The target is UDP-2,4-diacetamido-2,4,6-trideoxy-beta-L-altropyranose hydrolase from Arcobacteraceae.

Target sequence: MKKILFRCDSSSTIGLGHVKRCLVLAKRLEEQNKDLHIAFSTLDLKGNINQEILKNGFVIYFLKDTNVNFLNDILKKQGIDFLIIDSYDIDDVFEKNIK

Starting nanobody, numbered sequentially along the chain: EVQLVESGGGLVQAGGSLGLSCSASGLTLPAIRMGWYRQAPGKQREFVARIVISLSTNYADTVKGRFTISRDNAKNTVYLQMNSLKPEDTAVYYCSSLVSADDEYWGQGTLVTVSS

Predicted complex (target, then binder):
């Protein structure tokens, strides 16, 4: 079973597009491969759509801030195989193989 | 304390139908995902079907078109209607409930035997 973590945020200032794109990709990946474990890591920002992540059946590992150590701890503790990043500082989806 | 209880397992002839249910009690939040897995003797546990809060569903390819998962969010209950059963569907069926990243619960399992 491969474990995939999506790193993306939404807020009234960032907008909703990063999370919406990640949800589309996450749903498509689950349709194509039923042996995937998919989770999200997000900041809990004002005006977010994190509830849409939950309604679509994906768990969230909330981050306290953008300190890379919080994300790295999740990657190690949860045994994440692939990290997919969609953030304001990157115009496109970025995938990183962690293993 | 959270408990998941499966019911509806039994012996059925090939081509027959069987309905499973799983009640989750003691949950403090609605399950974001509920599902069914199965384990045949000598095999690993495999995914069968899942359903999320928004009622979207996914199925294993081996059961698609024959099995239907549904849920009652108010009762925290998930159902699996199994039609056109085959001997290879013989397994212990486990209910699962995912509430949060750290809260996943499993039932004890219910045996389904499909005779030829």
């Amino acid at each position: 079973m491969k474990k995939i973590l999506f790193r993306c945020d939404s807020s009234s200032t960032i907008g909703l597009g990063h999370v919406k794109r990640c949800l589309v990709l996450a749903k498509r990946l689950e349709e194509q491969n039923k042996d995937l474990h998919i989770a999200f890591s997000t900041l809990d920002l004002k005006g977010n759509i994190n509830q849409e992540i939950l309604k679509n059946g994906f768990v969230i590992y909330f981050l306290k801030d953008t300190n890379v150590n919080f994300l790295n701890d999740i990657l190690k503790k949860q045994g994440i195989d692939f990290l997919i990043i969609d953030s304001y500082d990157i115009d496109d989806v970025f995938e990183k193989n962690i293993k | 304390e959270v408990q998941l209880v499966e019911s509806g397992g039994g012996l059925v002839q090939a081509g027959g139908s069987l309905g499973l249910s799983c009640s989750a009690s003691g949950l403090t939040l609605p399950a974001i995902r509920m599902g069914w897995y199965r384990q045949a003797p000598g095999k690993q546990r495999e995914f069968v079907a899942r359903i999320v809060i928004s009622l979207s569903t996914n199925y294993a390819d081996t059961v698609k078109g024959r099995f239907t998962i549904s849920r009652d969010n108010a009762k925290n209950t998930v159902y699996l209607q199994m039609n056109s059963l085959k001997p290879e569907d013989t397994a212990v069926y486990y209910c699962s409930s995912l509430v949060s990243a750290d809260d996943e619960y499993w039932g004890q399992g219910t045996l389904v035997t499909v005779s030829s």

Every complex here was modelled by computer, so structures and binding outcomes alike are predictions, not measurements.

We began in the binder's CDR2 with N58→A, which was predicted to be neutral. The asparagine had hydrogen-bonded to the target's E31, while alanine made no lasting contact, so that bond seemed to contribute little. The starting design remained our reference, the design against which new edits were compared.

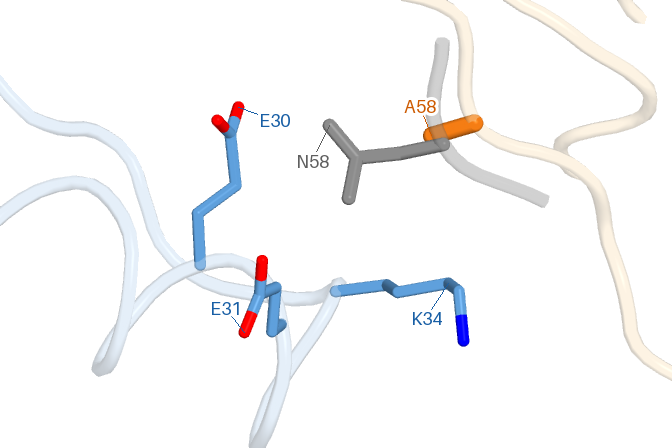
N58→A near target E30, E31 and K34, with the old side chain in gray, the new one in orange and target residues in blue. Only one of the repeated predictions is pictured each time, with dashes for its possible hydrogen bonds; the text goes by what most predictions agree on, which may be fewer bonds.

Round two combined R33→L, I53→V and A101→T, and the modelled interface deteriorated sharply. No reliable binding position emerged. In CDR1, R33 had formed a salt bridge with target E30 and a hydrogen bond to the backbone of target G57. A leucine side chain can do neither, which made it a suspect, although the other edits also altered contact residues.

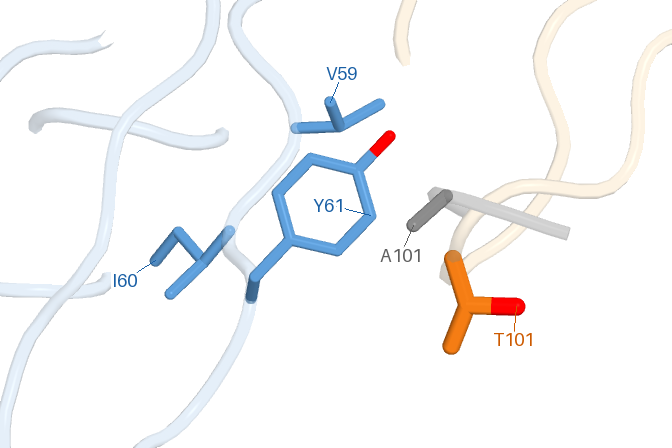
A101→T near target V59, I60 and Y61, with the variant laid onto the earlier pose.

Next came L98→Y in CDR3, predicted to be strongly deleterious. Leucine had rested against the target's V59, and with tyrosine the complex had no convincing arrangement. Since this edit stood alone, we could infer that the spot had little room for a larger, rigid ring with a polar tip.

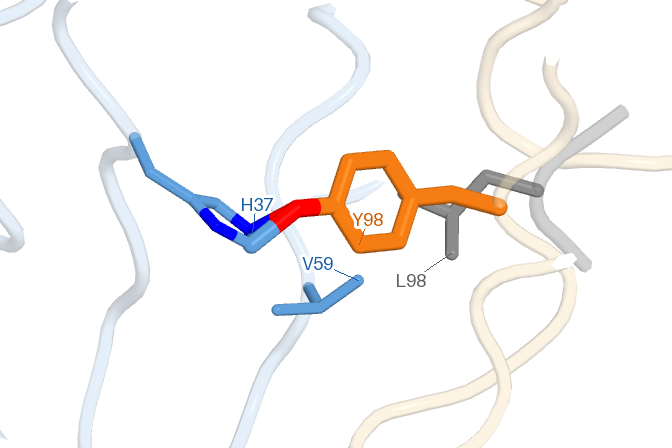
L98→Y beside target H37 and V59.

With P30→G, I53→L, N58→E and D103→T together, the nanobody was predicted to bind far more weakly. Its placement became uncertain. A glutamate at binder position 58 would have faced the target's acidic E30 and E31, and glycine may have loosened CDR1, but this round could not separate the causes.

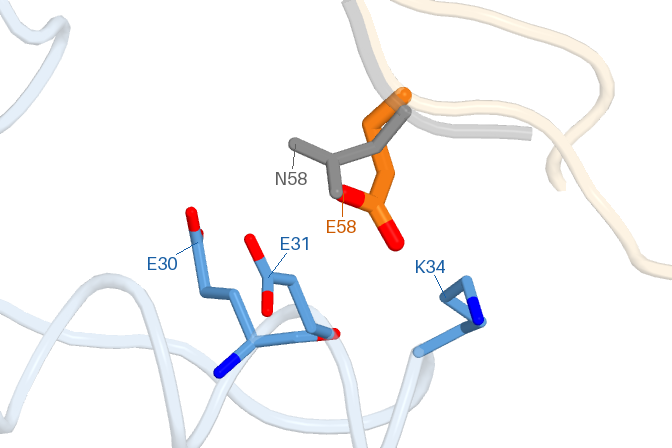
N58→E near target E30, E31 and K34.

In round five, T57→S left the modelled interface essentially unchanged. Neither side chain at this CDR2 position made steady contact with the target, so losing a methyl group apparently cost nothing. We kept the reference.

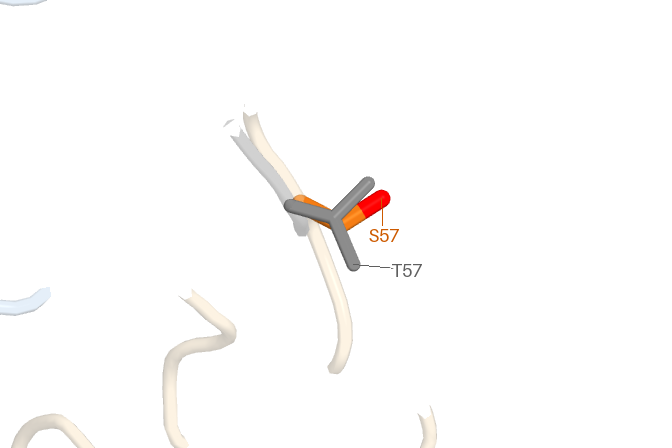
T57→S, with no target residue close enough to be drawn.

Then we had I53→L on its own, and the modelled interface improved. Isoleucine had leaned on the target's K55. Leucine did too, and it added a backbone-to-backbone hydrogen bond with that residue. Moving the branch point away from the main chain may have let CDR2 settle closer. This design became the reference.

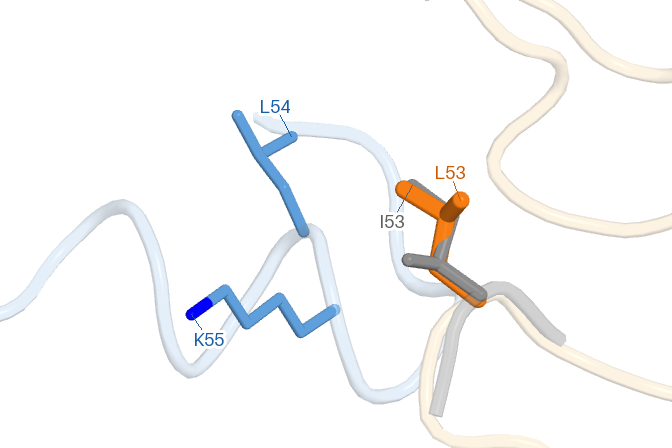
I53→L beside target L54 and K55.

Round seven brought V52→T, S100→H and A101→L, a set predicted to be highly deleterious. The variant found no dependable fit. Binder V52 had sat against target N56 and G57, while A101 lay on target V59 and Y61 and S100 grazed V59. Enlarging both CDR3 residues may have crowded that surface, though neither edit was tested alone.

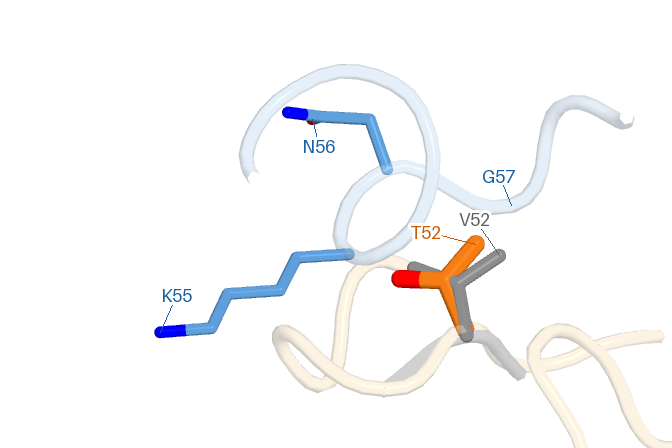
V52→T near target K55, N56 and G57.

After P30→G, I32→P, D102→S and D103→N, the modelled interface deteriorated severely. The binding position was again unclear. Of these binder residues, only I32 had been well engaged, nestling against target L54, G57, F58 and V59. Proline would have shortened that hydrophobic reach and constrained CDR1, a plausible but unproven cause.

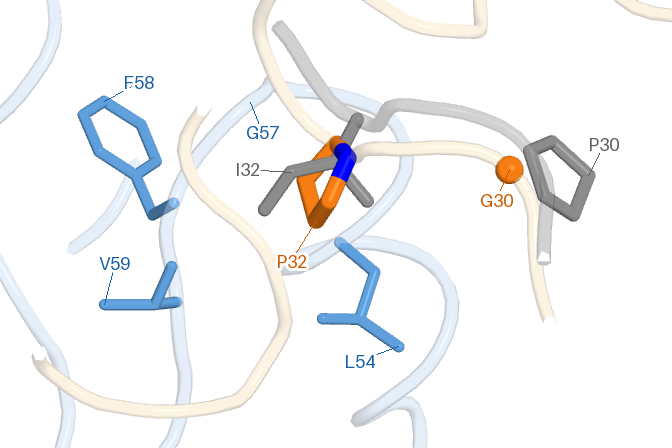
I32→P and P30→G, with target L54, G57, F58 and V59.

The round-nine variant, with L53→T, S54→A and Y59→F, was predicted to bind more weakly. Threonine still touched target K55 but lacked leucine's backbone hydrogen bond. Alanine kept its own backbone bond and lay against K55, but lost the serine hydroxyl's bond to that residue's main chain. Binder position 59 only brushed target K34 either way, so the cost probably lay around K55.

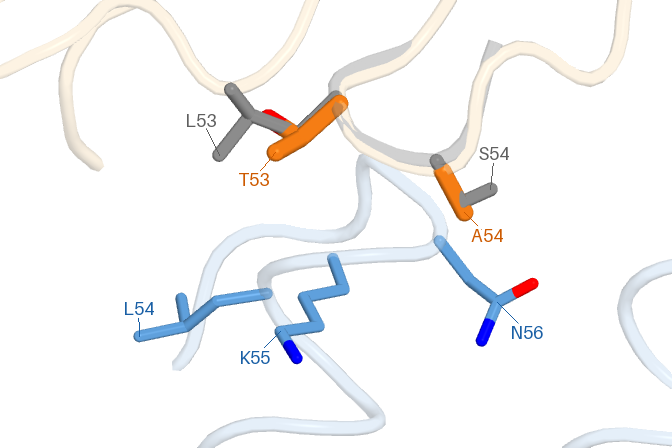
S54→A and L53→T beside target L54, K55 and N56.

Round ten tried L53→A, S54→N and A101→P, and the modelled interface deteriorated. The contacts did not readily explain why. Alanine retained leucine's interactions with target K55, and proline still covered target V59 and Y61. Asparagine traded serine's side-chain bond to K55 for one to target N56, and also lay against K55. Perhaps alanine simply buried less surface than leucine.

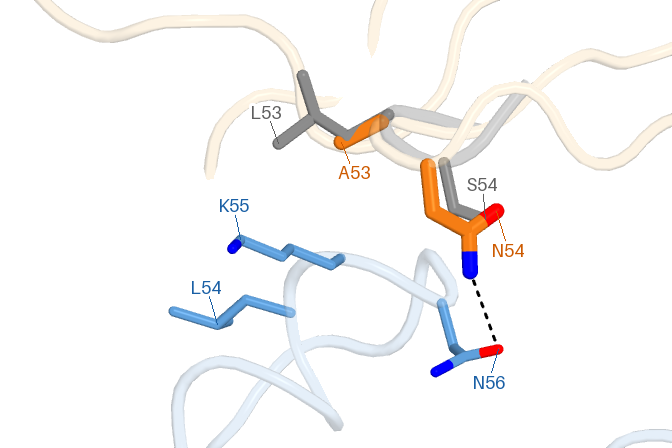
S54→N and L53→A beside target L54, K55 and N56.

Then came S54→N, L55→G, S100→G and A101→P, which together were predicted to be beneficial. Binder N54 kept the hydrogen bonds to the backbone of target K55, rested against that residue and reached target N56. P101 stayed on target V59 and Y61. The glycines added no contacts, and binder L53 lost its backbone bond.

Two of these edits had also appeared in round ten, so the difference lay in keeping L53, adding the glycines, or both. All four edits went into the new reference.

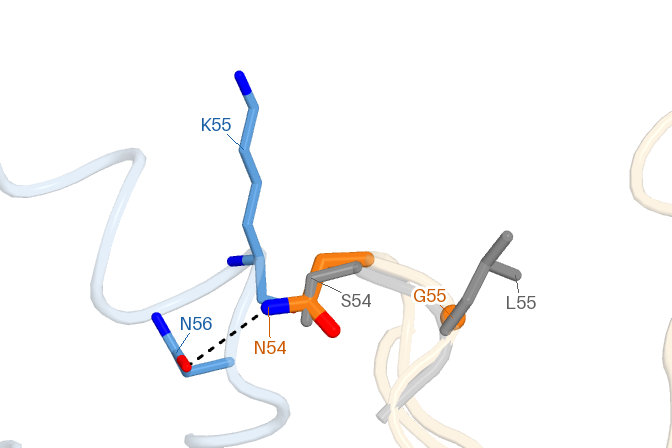
S54→N and L55→G near target K55 and N56.

For R33→Y, Y59→F and D102→L, the prediction was much weaker binding. No trustworthy complex formed. Binder Y59 and D102 had only skimmed the target, so suspicion fell on R33 again, since tyrosine could not supply its positive charge opposite target E30.

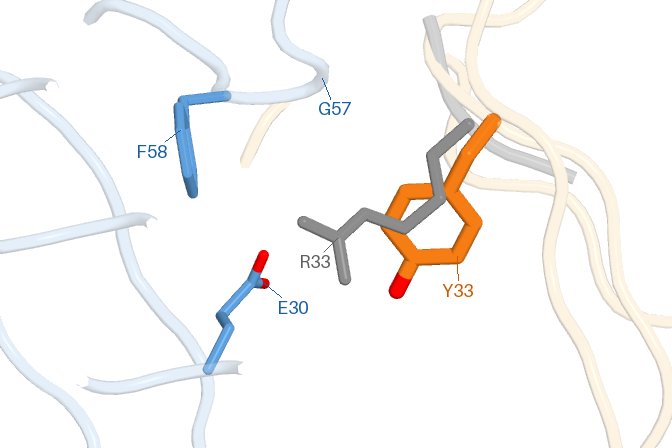
R33→Y near target E30, G57 and F58, with the variant laid onto the earlier pose.

Round thirteen grouped I32→V, R33→H, N58→K and D102→T, and these were predicted to be very deleterious. The nanobody had no well-defined seat on the target. Valine offered less bulk to the patch around target L54 and F58, and histidine, shorter than arginine and mostly uncharged, was a poor substitute opposite target E30. Either could have mattered, as could placing lysine near target K34.

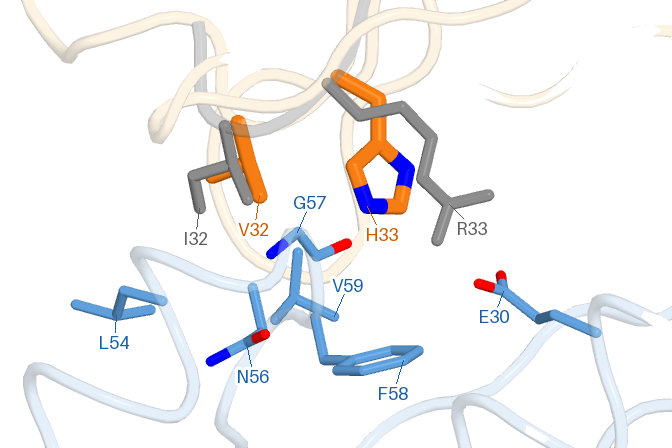
I32→V and R33→H near target E30, L54, G57, F58 and V59, with the variant laid onto the earlier pose.

With the single edit P101→F, the modelled interface deteriorated greatly. Proline had fitted against target V59 and Y61. Phenylalanine left V59 and, in a shifted pose, touched target H37, I38, A39, Y61, Q78 and I80. The ring seemed too large for the original site, and its wider contacts apparently did not make up for the displacement.

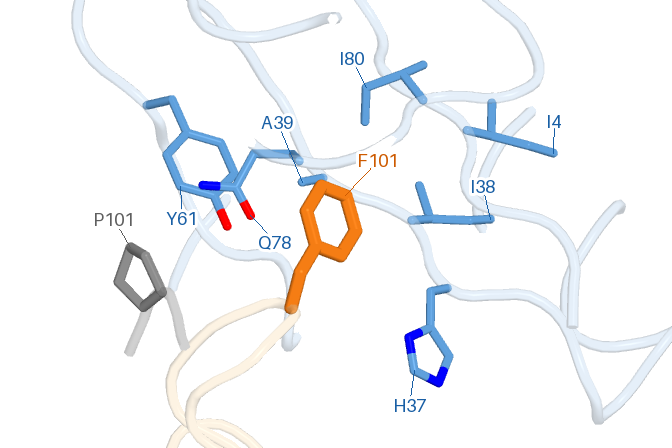
P101→F among target H37, I38, A39, Y61, Q78 and I80, with the old binder laid onto the new pose.

Round fifteen made three edits in CDR2, V52→S, S56→D and N58→L, and the design was predicted to bind more tightly. Serine held on to target N56 but gave up G57, against which binder R33 now rested. D56 formed a salt bridge with target K27. Where asparagine had by now only grazed the target, L58 lay against E30, E31 and K34, presumably along the nonpolar stems of those charged side chains.

Elsewhere, binder L53 regained its backbone bond, and D61 in the framework paired with target K34. We carried all three edits forward as the reference.

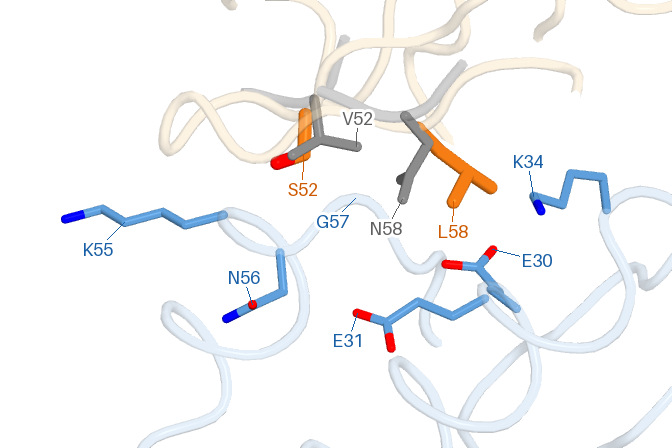
V52→S and N58→L near target E30, E31, K34, K55, N56 and G57.

Next, I32→R, L58→R, Y59→R and L98→P were predicted to be severely deleterious. The variant could not be placed with confidence. The edits removed hydrophobic side chains that had met the target around L54, V59 and E31, and they brought positive charge close to target K34. Either effect might have been enough.

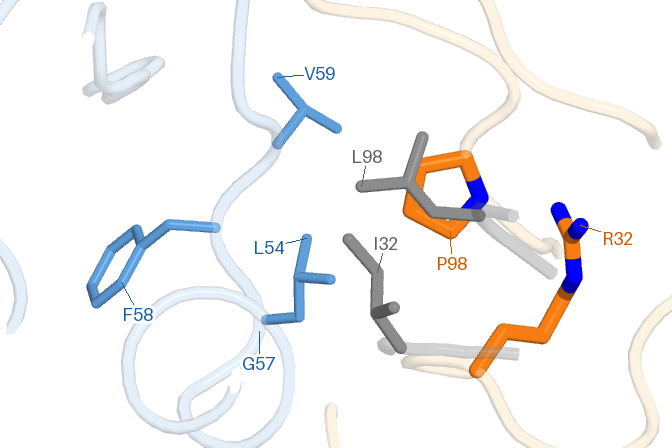
I32→R and L98→P near target L54, G57, F58 and V59, with the variant laid onto the earlier pose.

Round seventeen restored three starting residues through S52→V, N54→S and D56→S, with a predicted effect that was neutral. Valine recovered its contact with target G57, while binder R33 lost its hold there. S54 bonded to the backbone of target K55 in place of N56, and the salt bridge to target K27 disappeared.

The reference stayed as it was. Because L58 survived these reversions, it looked like the main source of the gain in round fifteen, though it was never tested alone.

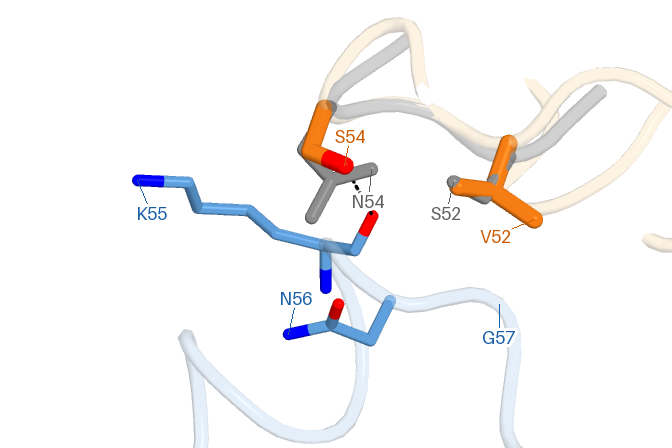
N54→S and S52→V beside target K55, N56 and G57.

With R33→Y, L53→R, N54→V and D102→N, the modelled interface deteriorated drastically. No credible binding arrangement remained. Tyrosine removed the charge opposite target E30, arginine put a like charge beside target K55, and valine had no polar side chain to offer target N56. The blame could not be divided among them.

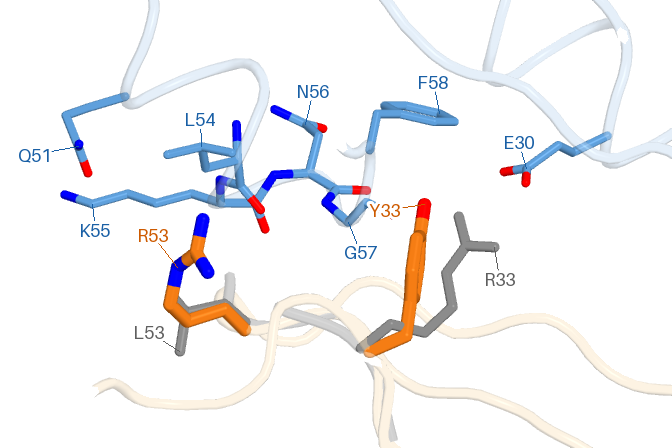
R33→Y and L53→R near target E30, L54, K55, N56 and G57, with the variant laid onto the earlier pose.

The best design overall was the reference from round fifteen, carrying V52→S, I53→L, S54→N, L55→G, S56→D, N58→L, S100→G and A101→P. It was predicted to bind far more tightly than the starting nanobody, with moderate confidence in the modelled interface.

Its sequence: EVQLVESGGGLVQAGGSLGLSCSASGLTLPAIRMGWYRQAPGKQREFVARISLNGDTLYADTVKGRFTISRDNAKNTVYLQMNSLKPEDTAVYYCSSLVGPDDEYWGQGTLVTVSS

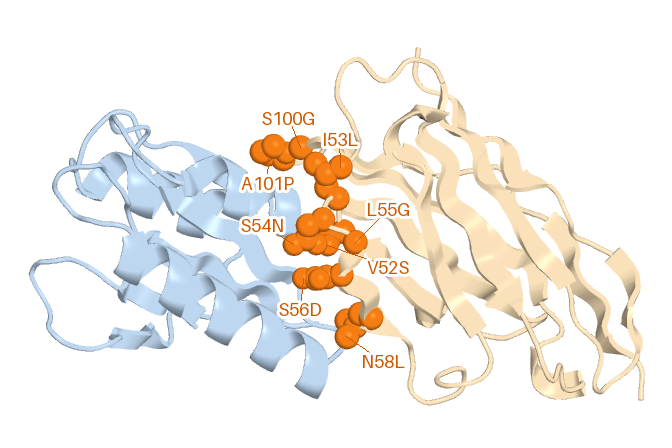
The whole final complex, with the target in pale blue, the binder in pale orange and side chains that differ from the start as orange spheres.

So what did this target want? The predictions favored aliphatic side chains on its patch from L54 to Y61: binder I32 against L54, G57, F58 and V59, binder L98 against V59, and a compact alanine or proline at binder position 101 against V59 and Y61. They also favored keeping arginines at binder positions 33 and 50, opposite target E30. Every variant lacking R33 fared much worse, although all carried other edits, and R50 was never varied.

In CDR2, the models preferred leucine at position 53 beside target K55, and accepted serine or asparagine at 54 for hydrogen bonding. They appeared to favor leucine at 58, across target E30, E31 and K34. Binder F47 and D61 also met K34, while the salt bridge from binder D56 to target K27 seemed optional.

Above all, the predictions argued against aromatic rings at binder positions 98 and 101. With less certainty, they also discouraged replacing I32 or R33, or putting a charged side chain at binder position 53 or 58.